Interviewer: The target is an archaeal precorrin-2 dehydrogenase: MLPLFVELGGKRAAVFGAGPVGVRKANYLVQEAEVAAIALDFAEGLDPRVRRVMADARQSMDVWMEWADLVVAATDDIELNALLAAEASKRGRPFNRADAPSTFLIPSVVSREGYTVAISTLGRSPAMSRFLRLKLESDLDGRYDLMVRLQEELRDAARGTMSSQGERERYLRSILEDREVWELLEDDYGRARELALSRMVG

The starting nanobody, numbered sequentially along its chain, is: EVKLVESGGGLVQPGGSLRLSCAASGSLLSLFTVGWYRQTPGKQRDLVADITIRGKTNYGDSVKGRFTISRDNTKNTVYLQMNSLKPEDTAVYYCYGNNPDGDVYWGQGTQVTVSS

Backbone model:
């Protein structure tokens, strides 16, 4: 299984089952996609943007699979989840299920304004995925997001003053290795940027 | 433990303005889609505005052009600037957050009353 970042804007996800697992997966997907959660009962904590469809999954699956681009099988019935996955497969729909192999996985995510890190143990240890996420969230403090912004600004400036792509790449890398720039990022972004720009010509 | 605390609600005349604040503790709001919902008695909570982790803003149709959501990550706070207030904006306003794990958090709410 290869990691890919996929644009979900304009896509539709059908989440069958609204227990705690279904709710978390619906809440994740609804941040970018249109989501319908299909269940007879809904656990607490469902994001208000998720469309609540009170319906039996067996009776309604054809309608919602035709509507969906992505399918999540998150009921408490293993045999129903297998049926949902098989039906999604027949229609060429990517599907996710917690209790067996899936055609897509929902990773543990460190999400920032300027970058995203996705972590998966490929179903081998959800606990390790969460542990690694929390460790990276702690290690990747606010300076890293600011450095992404700074690197973008410096790349634009370097196009105006440096003729060689190789020269620009070495310059940008040198700023990533510049302790003084890193130390200024959170306290004084403007000075960090001025310092980085001064190293472009000197 | 994540905790969201609203402030800035109150009584205001039609056409007036209010600014709501939501301060977070126990996590960084920069890790969340954060925003505001409102609820009148006997109705479901309706989206007022949210701002995604990447900074994209979304507004409910009835508030577009009048309300502005913003986030100050250095203060771990999200704001709702409410201008040109109308009696129909009267509601309890709840701060809301959704993190990358799909955990949803709510504040306790702050009352906004728009009355002559």
């Amino acid at each position: 299984m290869l990691p890919l970042f996929v644009e979900l804007g304009g896509k539709r996800a059908a989440v069958f089952g609204a227990g705690p697992v279904g709710v978390r997966k619906a809440n994740y997907l609804v941040q970018e996609a249109e989501v319908a959660a299909i269940a007879l009962d809904f656990a607490e904590g469902l994001d208000p943007r998720v469309r609540r469809v009170m319906a039996d999954a067996r009776q309604s699956m054809d309608v919602w699979m035709e509507w969906a681009d992505l399918v999540v099988a998150a009921t408490d019935d293993i045999e129903l989840n297998a049926l949902l996955a098989a039906e999604a497969s027949k229609r060429g729909r990517p599907f996710n299920r917690a209790d067996a192999p899936s055609t897509f996985l929902i990773p543990s995510v460190v999400s920032r304004e300027g970058y995203t890190v996705a972590i998966s143990t490929l179903g081998r240890s959800p606990a390790m995925s969460r542990f690694l996420r929390l460790k990276l969230e702690s290690d990747l403090d606010g300076r890293y997001d600011l450095m992404v912004r700074l690197q973008e600004e410096l790349r634009d400036a370097a196009r105006g003053t440096m003729s060689s792509q190789g020269e620009r790449e070495r310059y940008l890398r040198s700023i990533l290795e510049d302790r003084e720039v890193w130390e200024l990022l959170e306290d004084d972004y403007g000075r960090a940027r001025e310092l980085a720009l001064s190293r472009m010509v000197g | 433990e994540v905790k969201l605390v609203e402030s800035g609600g109150g009584l205001v005349q039609p056409g007036g303005s209010l600014r709501l604040s939501c301060a977070a503790s126990g996590s960084l709001l920069s890790l969340f889609t954060v925003g505001w919902y409102r609820q009148t008695p006997g109705k479901q909570r309706d989206l007022v505005a949210d701002i995604t982790i990447r900074g994209k803003t979304n507004y409910g149709d009835s508030v577009k052009g009048r309300f502005t959501i913003s986030r100050d990550n250095t203060k771990n706070t999200v704001y709702l600037q409410m201008n040109s207030l109308k009696p129909e904006d009267t509601a309890v306003y709840y701060c809301y957050g959704n993190n990358p794990d799909g955990d949803v958090y709510w504040g306790q709410g702050t009352q906004v009353t728009v009355s002559s």

Designer: All structures and binding effects here are predictions, not measurements, and may be mistaken.

Interviewer: Before I put G102M on the order sheet, does it hurt binding?

Designer: Yes, predicted binding suffers. In the binder's CDR3, Met102 keeps glycine's backbone hydrogen bond to target Asn27 and adds packing against Arg24, Asn27 and Tyr28. Despite some other new contacts, binder Asn98 loses its hold on target Gln31, and binder Leu31 its packing on target Arg112. The added bulk may shift the fit, and glycine stays.

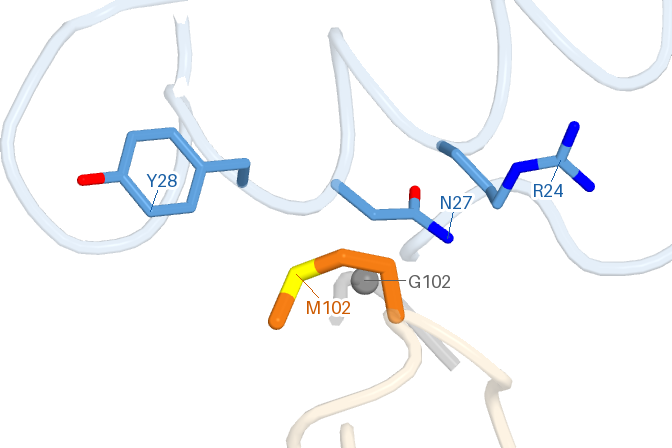
G102M beside target Arg24, Asn27 and Tyr28, with the old residue gray, the new one orange and the target's residues blue. These views use one predicted model apiece and draw its polar contacts as dashes; only those that persist from model to model count as bonds in the text.

Interviewer: What happens to affinity when N58R/D103Y is introduced?

Designer: Predicted affinity rises, and this becomes the parent sequence. In CDR3, Tyr103 rests against target Arg24, which aspartate only grazes. In CDR2, Arg58 gives an unengaged position a contact with target Arg49, despite their like charges. The added packing may explain the gain, but neither swap can be credited alone.

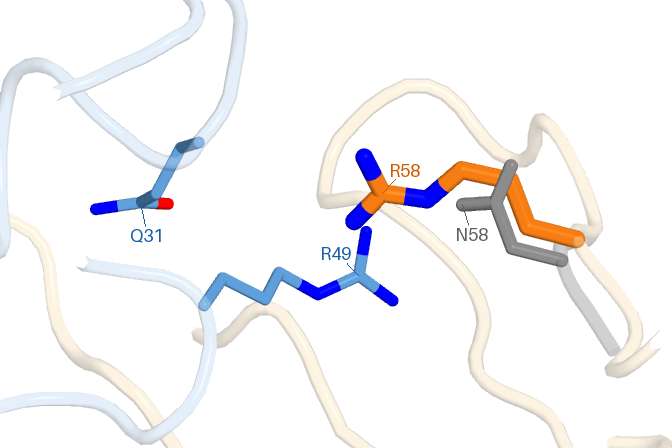
N58R with target Gln31 and Arg49.

Interviewer: Does G102S leave binding better or worse than the parent sequence?

Designer: Far worse, as modelled. With glycine, the backbone bonds to target Asn27; with serine, the binder cannot be placed reliably. Perhaps the loop needs a backbone shape that glycine adopts most easily.

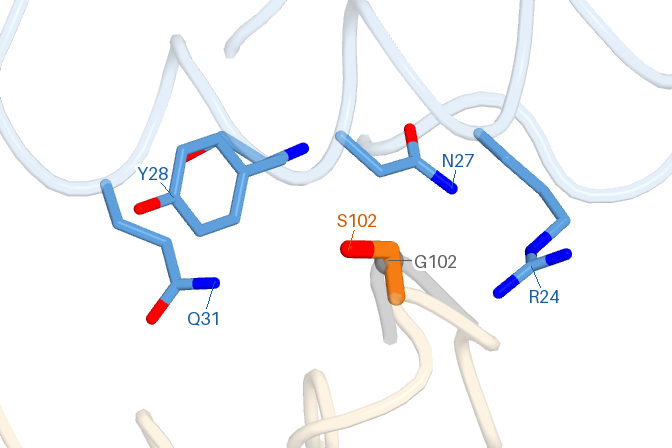
G102S among target Arg24, Asn27, Tyr28 and Gln31.

Interviewer: Characterise the binding outcome of D50E/N99D.

Designer: Impaired binding is predicted. Glu50 in CDR2 preserves the salt bridge to target Arg49, which also gains a hydrogen bond from binder Tyr96. In CDR3, however, Asp99 loses asparagine's backbone hydrogen bond to target Gln31. That is a plausible cause, though the trial does not separate the swaps.

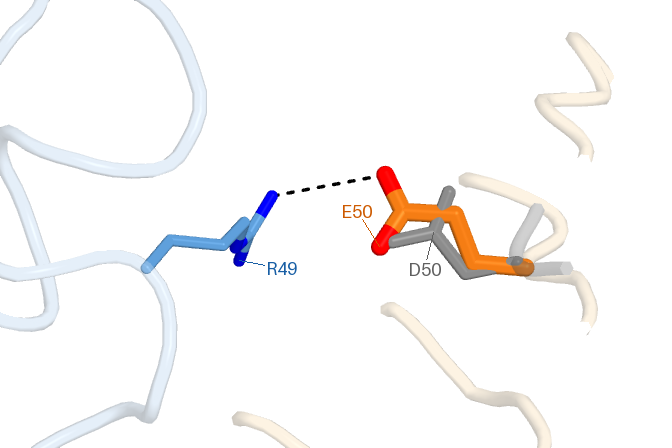
D50E next to target Arg49.

Interviewer: Would R54G/N99S be a stronger or a weaker candidate?

Designer: Neither; it looks equivalent in the predictions, so the parent sequence stands. Gly54 in CDR2 gives up arginine's hydrogen bond to target Thr116, while Ser99 retains the backbone bond to target Gln31. This suggests that the Thr116 contact is dispensable, unless the serine compensates.

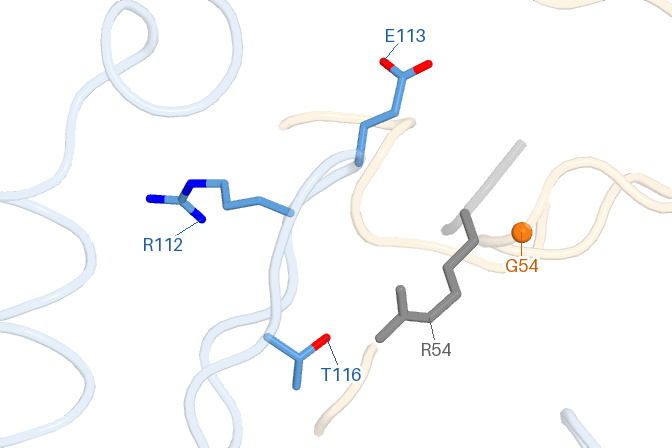
R54G with target Arg112, Glu113 and Thr116.

Interviewer: Does P100N help or hurt?

Designer: It helps predicted binding and joins the parent sequence. Proline and asparagine both lie against target Val109 from this CDR3 position, so the contacts do not explain the gain. Releasing proline's backbone constraint might let the loop settle better.

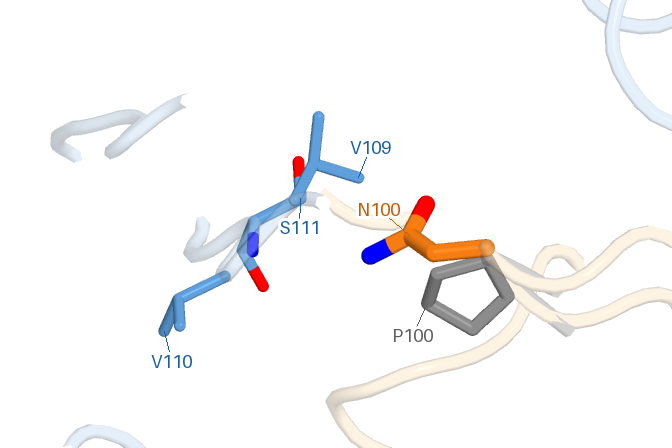
P100N beside target Val109, Val110 and Ser111.

Interviewer: Before I order L31F/I53L, does it hurt binding?

Designer: Yes, binding is expected to suffer. Phe31 in CDR1 leans on target Arg112, which Leu31 only brushes. In CDR2, Leu53 keeps isoleucine's contact with Arg112 but loses target Ser111. Binder Arg54 gains a bond to the Arg112 backbone, yet Asp50 loses its salt bridge to target Arg49, and Asn98 its hydrogen bond to target Gln31. Those losses may outweigh the gains.

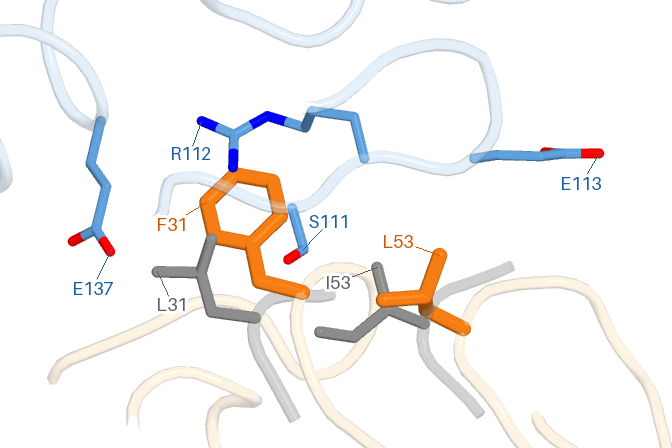
L31F/I53L with target Ser111, Arg112, Glu113 and Glu137.

Interviewer: What happens to affinity with Y96F/G102D?

Designer: Computed affinity falls sharply, and no dependable binding arrangement emerges. Phe96 in CDR3 lacks the hydroxyl that tyrosine can use to bond to target Asp47, and Asp102 replaces the glycine beside target Asn27. Either could contribute, although replacing that glycine alone already does harm.

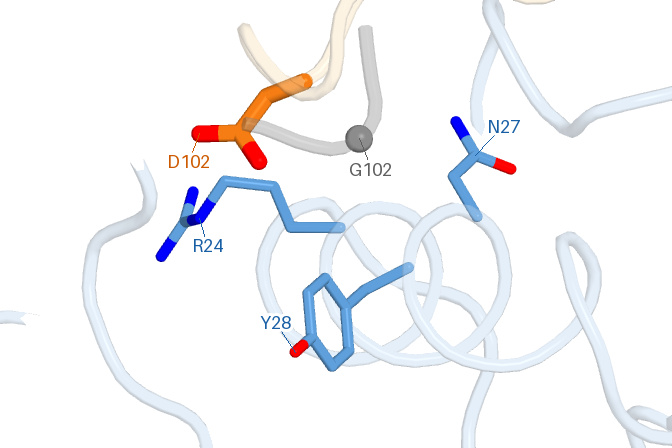
G102D near target Arg24, Asn27 and Tyr28.

Interviewer: Tell me whether N100Y binds better or worse than the parent sequence.

Designer: Neither; modelled binding is about equal, and Asn100 stays. Tyrosine keeps the contact with target Val109 and spreads onto Tyr28 and Ser111. There seems to be room for a ring here, but the extra packing brings no clear benefit.

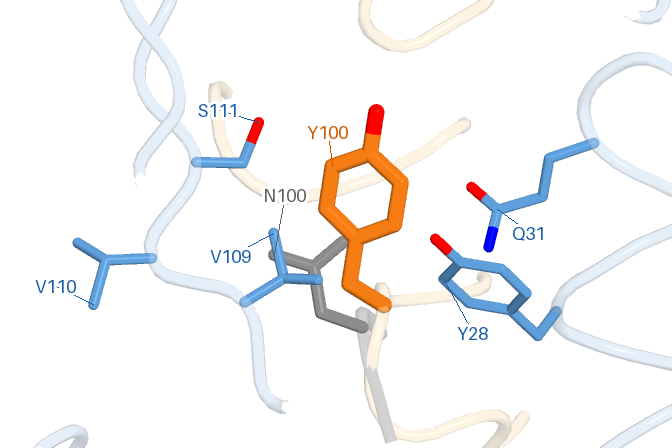
N100Y among target Tyr28, Val109 and Ser111.

Interviewer: Characterise the outcome of L31P/G102S.

Designer: Binding is predicted to be impaired. Pro31 sits more firmly on target Ser111 than leucine does, and Ser102 keeps the backbone bond to target Asn27 while meeting Arg24 and Tyr28. Other contacts appear too, but binder Thr33, Arg54 and Tyr96 lose their hydrogen bonds to target Gln31, Thr116 and Asp47, respectively. That fits a preference for Gly102, though proline may share the blame.

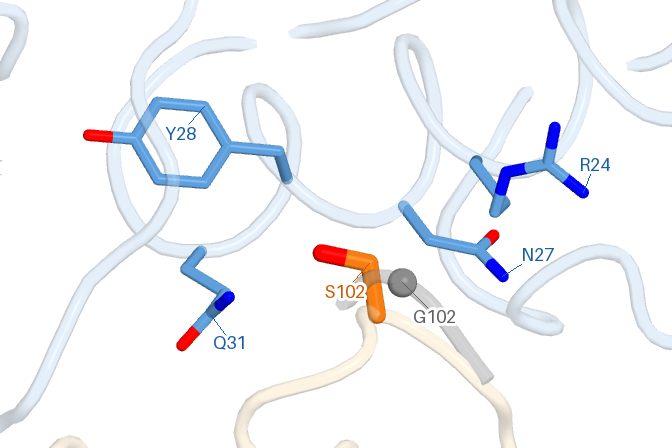
G102S with target Arg24, Asn27, Tyr28 and Gln31.

Interviewer: Would the L29S variant be a stronger or a weaker candidate?

Designer: Much stronger, the prediction suggests, and it becomes the parent sequence. Leu29 in CDR1 has no lasting target contact, and serine only skims target Ser111 and Arg112. The benefit seems indirect: binder Phe32 now packs against target Gln31, binder Thr33 adds a backbone hydrogen bond to it, and Asn100 bonds to target Ser111, although Asn98 loses its bond to Gln31. Removing leucine may let CDR1 reseat itself.

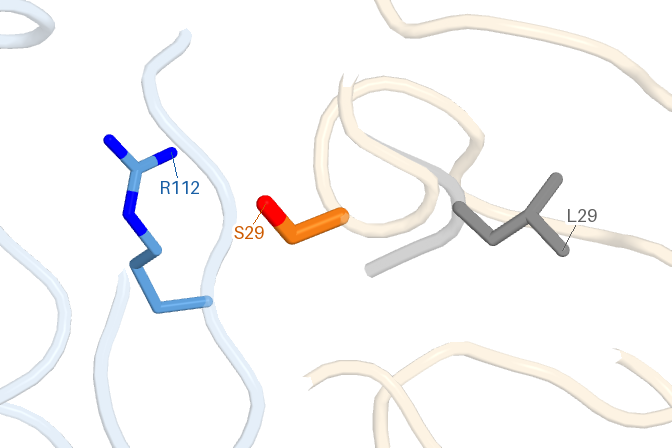
L29S near target Arg112, with the old binder laid onto the new pose.

Interviewer: Does T33G help or hurt?

Designer: It hurts predicted binding badly. Glycine keeps this CDR1 position's backbone hydrogen bond to target Gln31 but loses the one from threonine's side chain. The hydroxyl therefore looks important, and glycine may also loosen the loop.

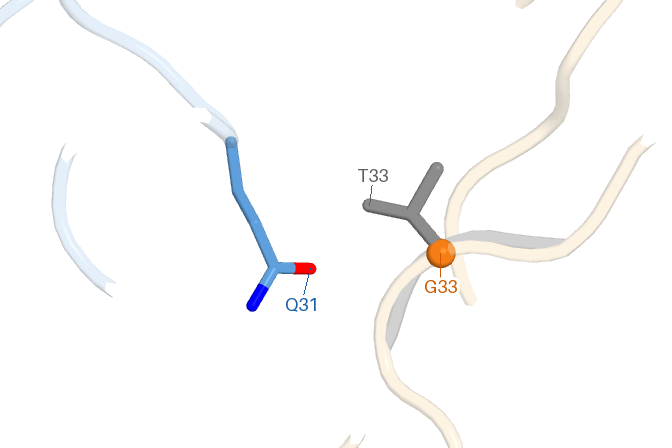
T33G beside target Gln31.

Interviewer: Before S29H/G102W goes on the order sheet, does it hurt binding?

Designer: Yes, modelled binding suffers greatly. His29 makes fuller contact with target Arg112, and Trp102 covers target Arg24, Asn27, Tyr28 and Gln31 while keeping its backbone bond. But binder Thr33 loses its backbone bond to Gln31, and binder Asn98 its packing on Asn27 and Gln31. The large ring may displace more useful contacts, though its effect is not isolated.

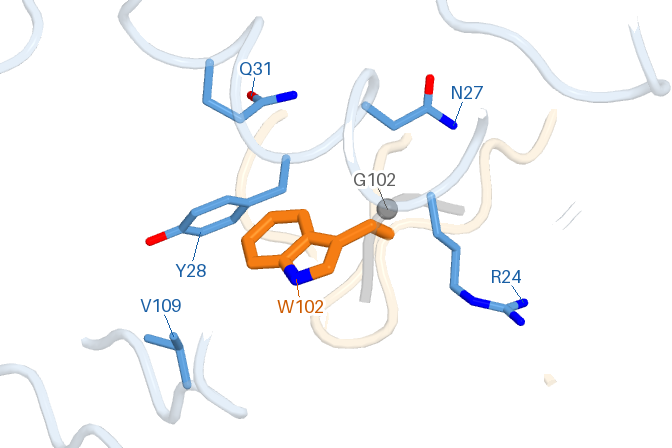
G102W among target Arg24, Asn27, Tyr28 and Gln31.

Interviewer: What happens to affinity when D50Q is introduced?

Designer: Predicted affinity holds steady, so Asp50 stays. In this parent sequence, aspartate hardly reaches target Arg49. Glutamine packs against that arginine and binder Tyr96 bonds to it, while binder Arg58 loses both its packing and its like-charge encounter there. A negative charge at position 50 seems unnecessary.

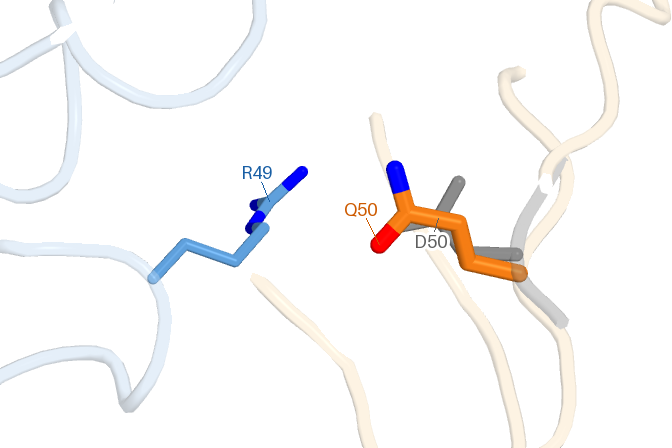
D50Q next to target Arg49.

Interviewer: Does Y103K leave binding better or worse than the parent sequence?

Designer: Neither; computed binding looks about equal, and Tyr103 is retained. Lysine gives up most of tyrosine's contact with target Arg24, while binder Asn98 regains its hydrogen bond to target Gln31. Either these changes offset each other or the ring matters little here.

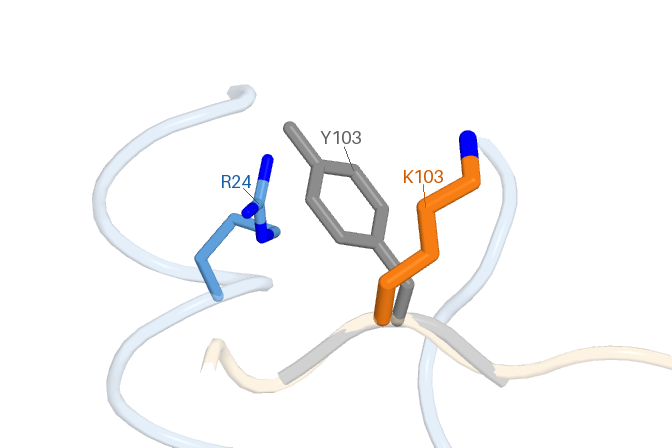
Y103K beside target Arg24.

Interviewer: Characterise the binding outcome of N98T.

Designer: Impaired binding, by prediction. Asn98 in CDR3 hydrogen-bonds to target Asp47 and the backbone of target Asn27, and nestles against Asn27 and Gln31. Threonine keeps Asp47 and Gln31 but loses Asn27, and binder Tyr96 lets go of Asp47. New contacts between binder Thr33 and target Arg49 do not make up for it. The shorter, branched side chain probably cannot span the site.

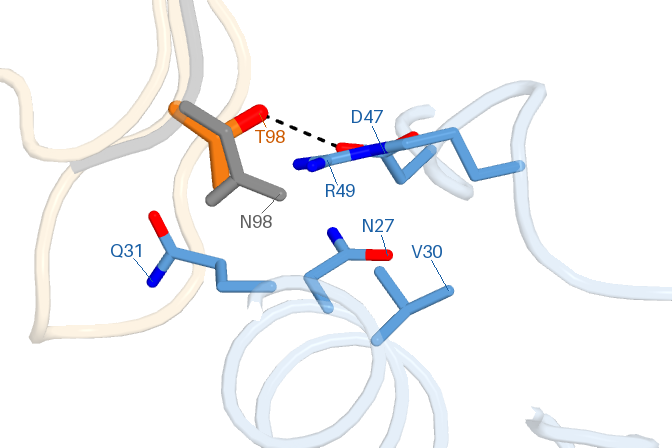
N98T among target Asn27, Gln31, Asp47 and Arg49.

Interviewer: Would N98D be a stronger or a weaker candidate?

Designer: Far weaker in the model, with no trustworthy placement on the target. Aspartate has nearly asparagine's shape, but its charged side chain cannot donate hydrogen bonds to target Asp47 or the Asn27 backbone. It would probably repel Asp47 as well.

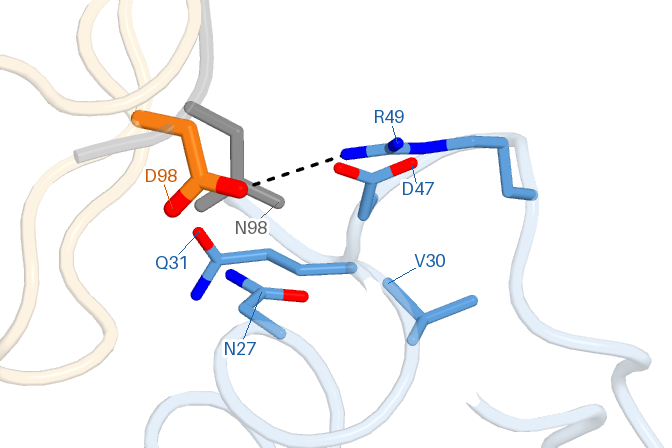
N98D with target Asn27, Gln31, Asp47 and Arg49.

Interviewer: Does S29Y/Y103L help or hurt?

Designer: Neither, as predicted, so the parent sequence stands. Tyr29 lies against target Arg112, which serine only skims, Leu103 takes over tyrosine's packing on target Arg24, and binder Asn98 recovers its bond to target Gln31. Position 29 apparently need not be small, nor 103 aromatic.

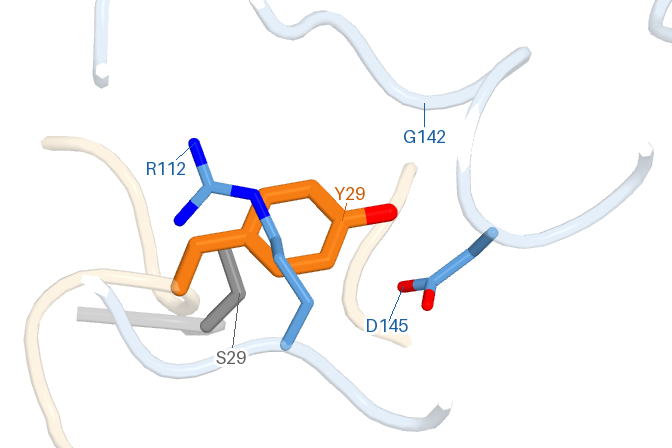
S29Y with target Arg112, Gly142 and Asp145.

Interviewer: Which design comes out best overall?

Designer: The one carrying L29S/N58R/P100N/D103Y, predicted to bind far better than the start and with a confidently modelled interface: EVKLVESGGGLVQPGGSLRLSCAASGSLSSLFTVGWYRQTPGKQRDLVADITIRGKTRYGDSVKGRFTISRDNTKNTVYLQMNSLKPEDTAVYYCYGNNNDGYVYWGQGTQVTVSS

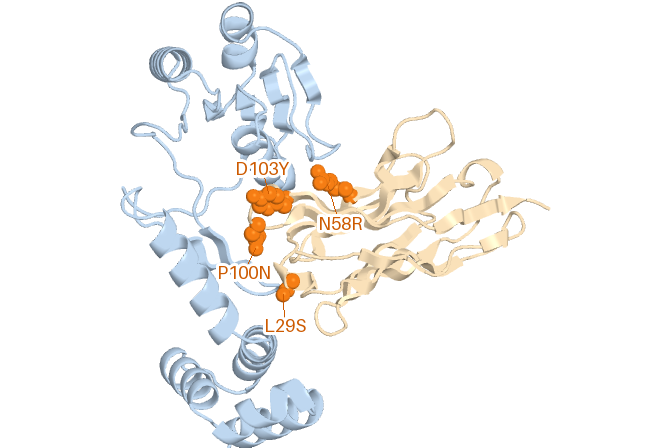
The final complex, with the target pale blue, the binder pale orange and the side chains that differ from the start as orange spheres.

Interviewer: What does this target want from a binder?

Designer: The predictions favor a closely fitted polar core around target Asn27, Gln31 and Asp47. On the binder, that means a hydroxyl at Thr33, a neutral hydrogen-bond donor with enough reach at Asn98, and glycine at 102. Tyr96 bonding to Asp47 and the backbone of residue 99 bonding to Gln31 also look worth keeping, though that evidence comes from paired swaps.

Around the core, binder Tyr37 and Trp106 rest on target Pro48, Ile53 meets target Ser111 and Arg112, and Asp101 pairs with target Arg133, but no trial isolates their value. The predictions prefer serine to leucine at binder position 29, and asparagine or tyrosine to proline at 100, while allowing some variety at 50, 54 and 103. They argue against a side chain at 102, a negative charge at 98, stripping Thr33, and adding packing at the expense of the polar core.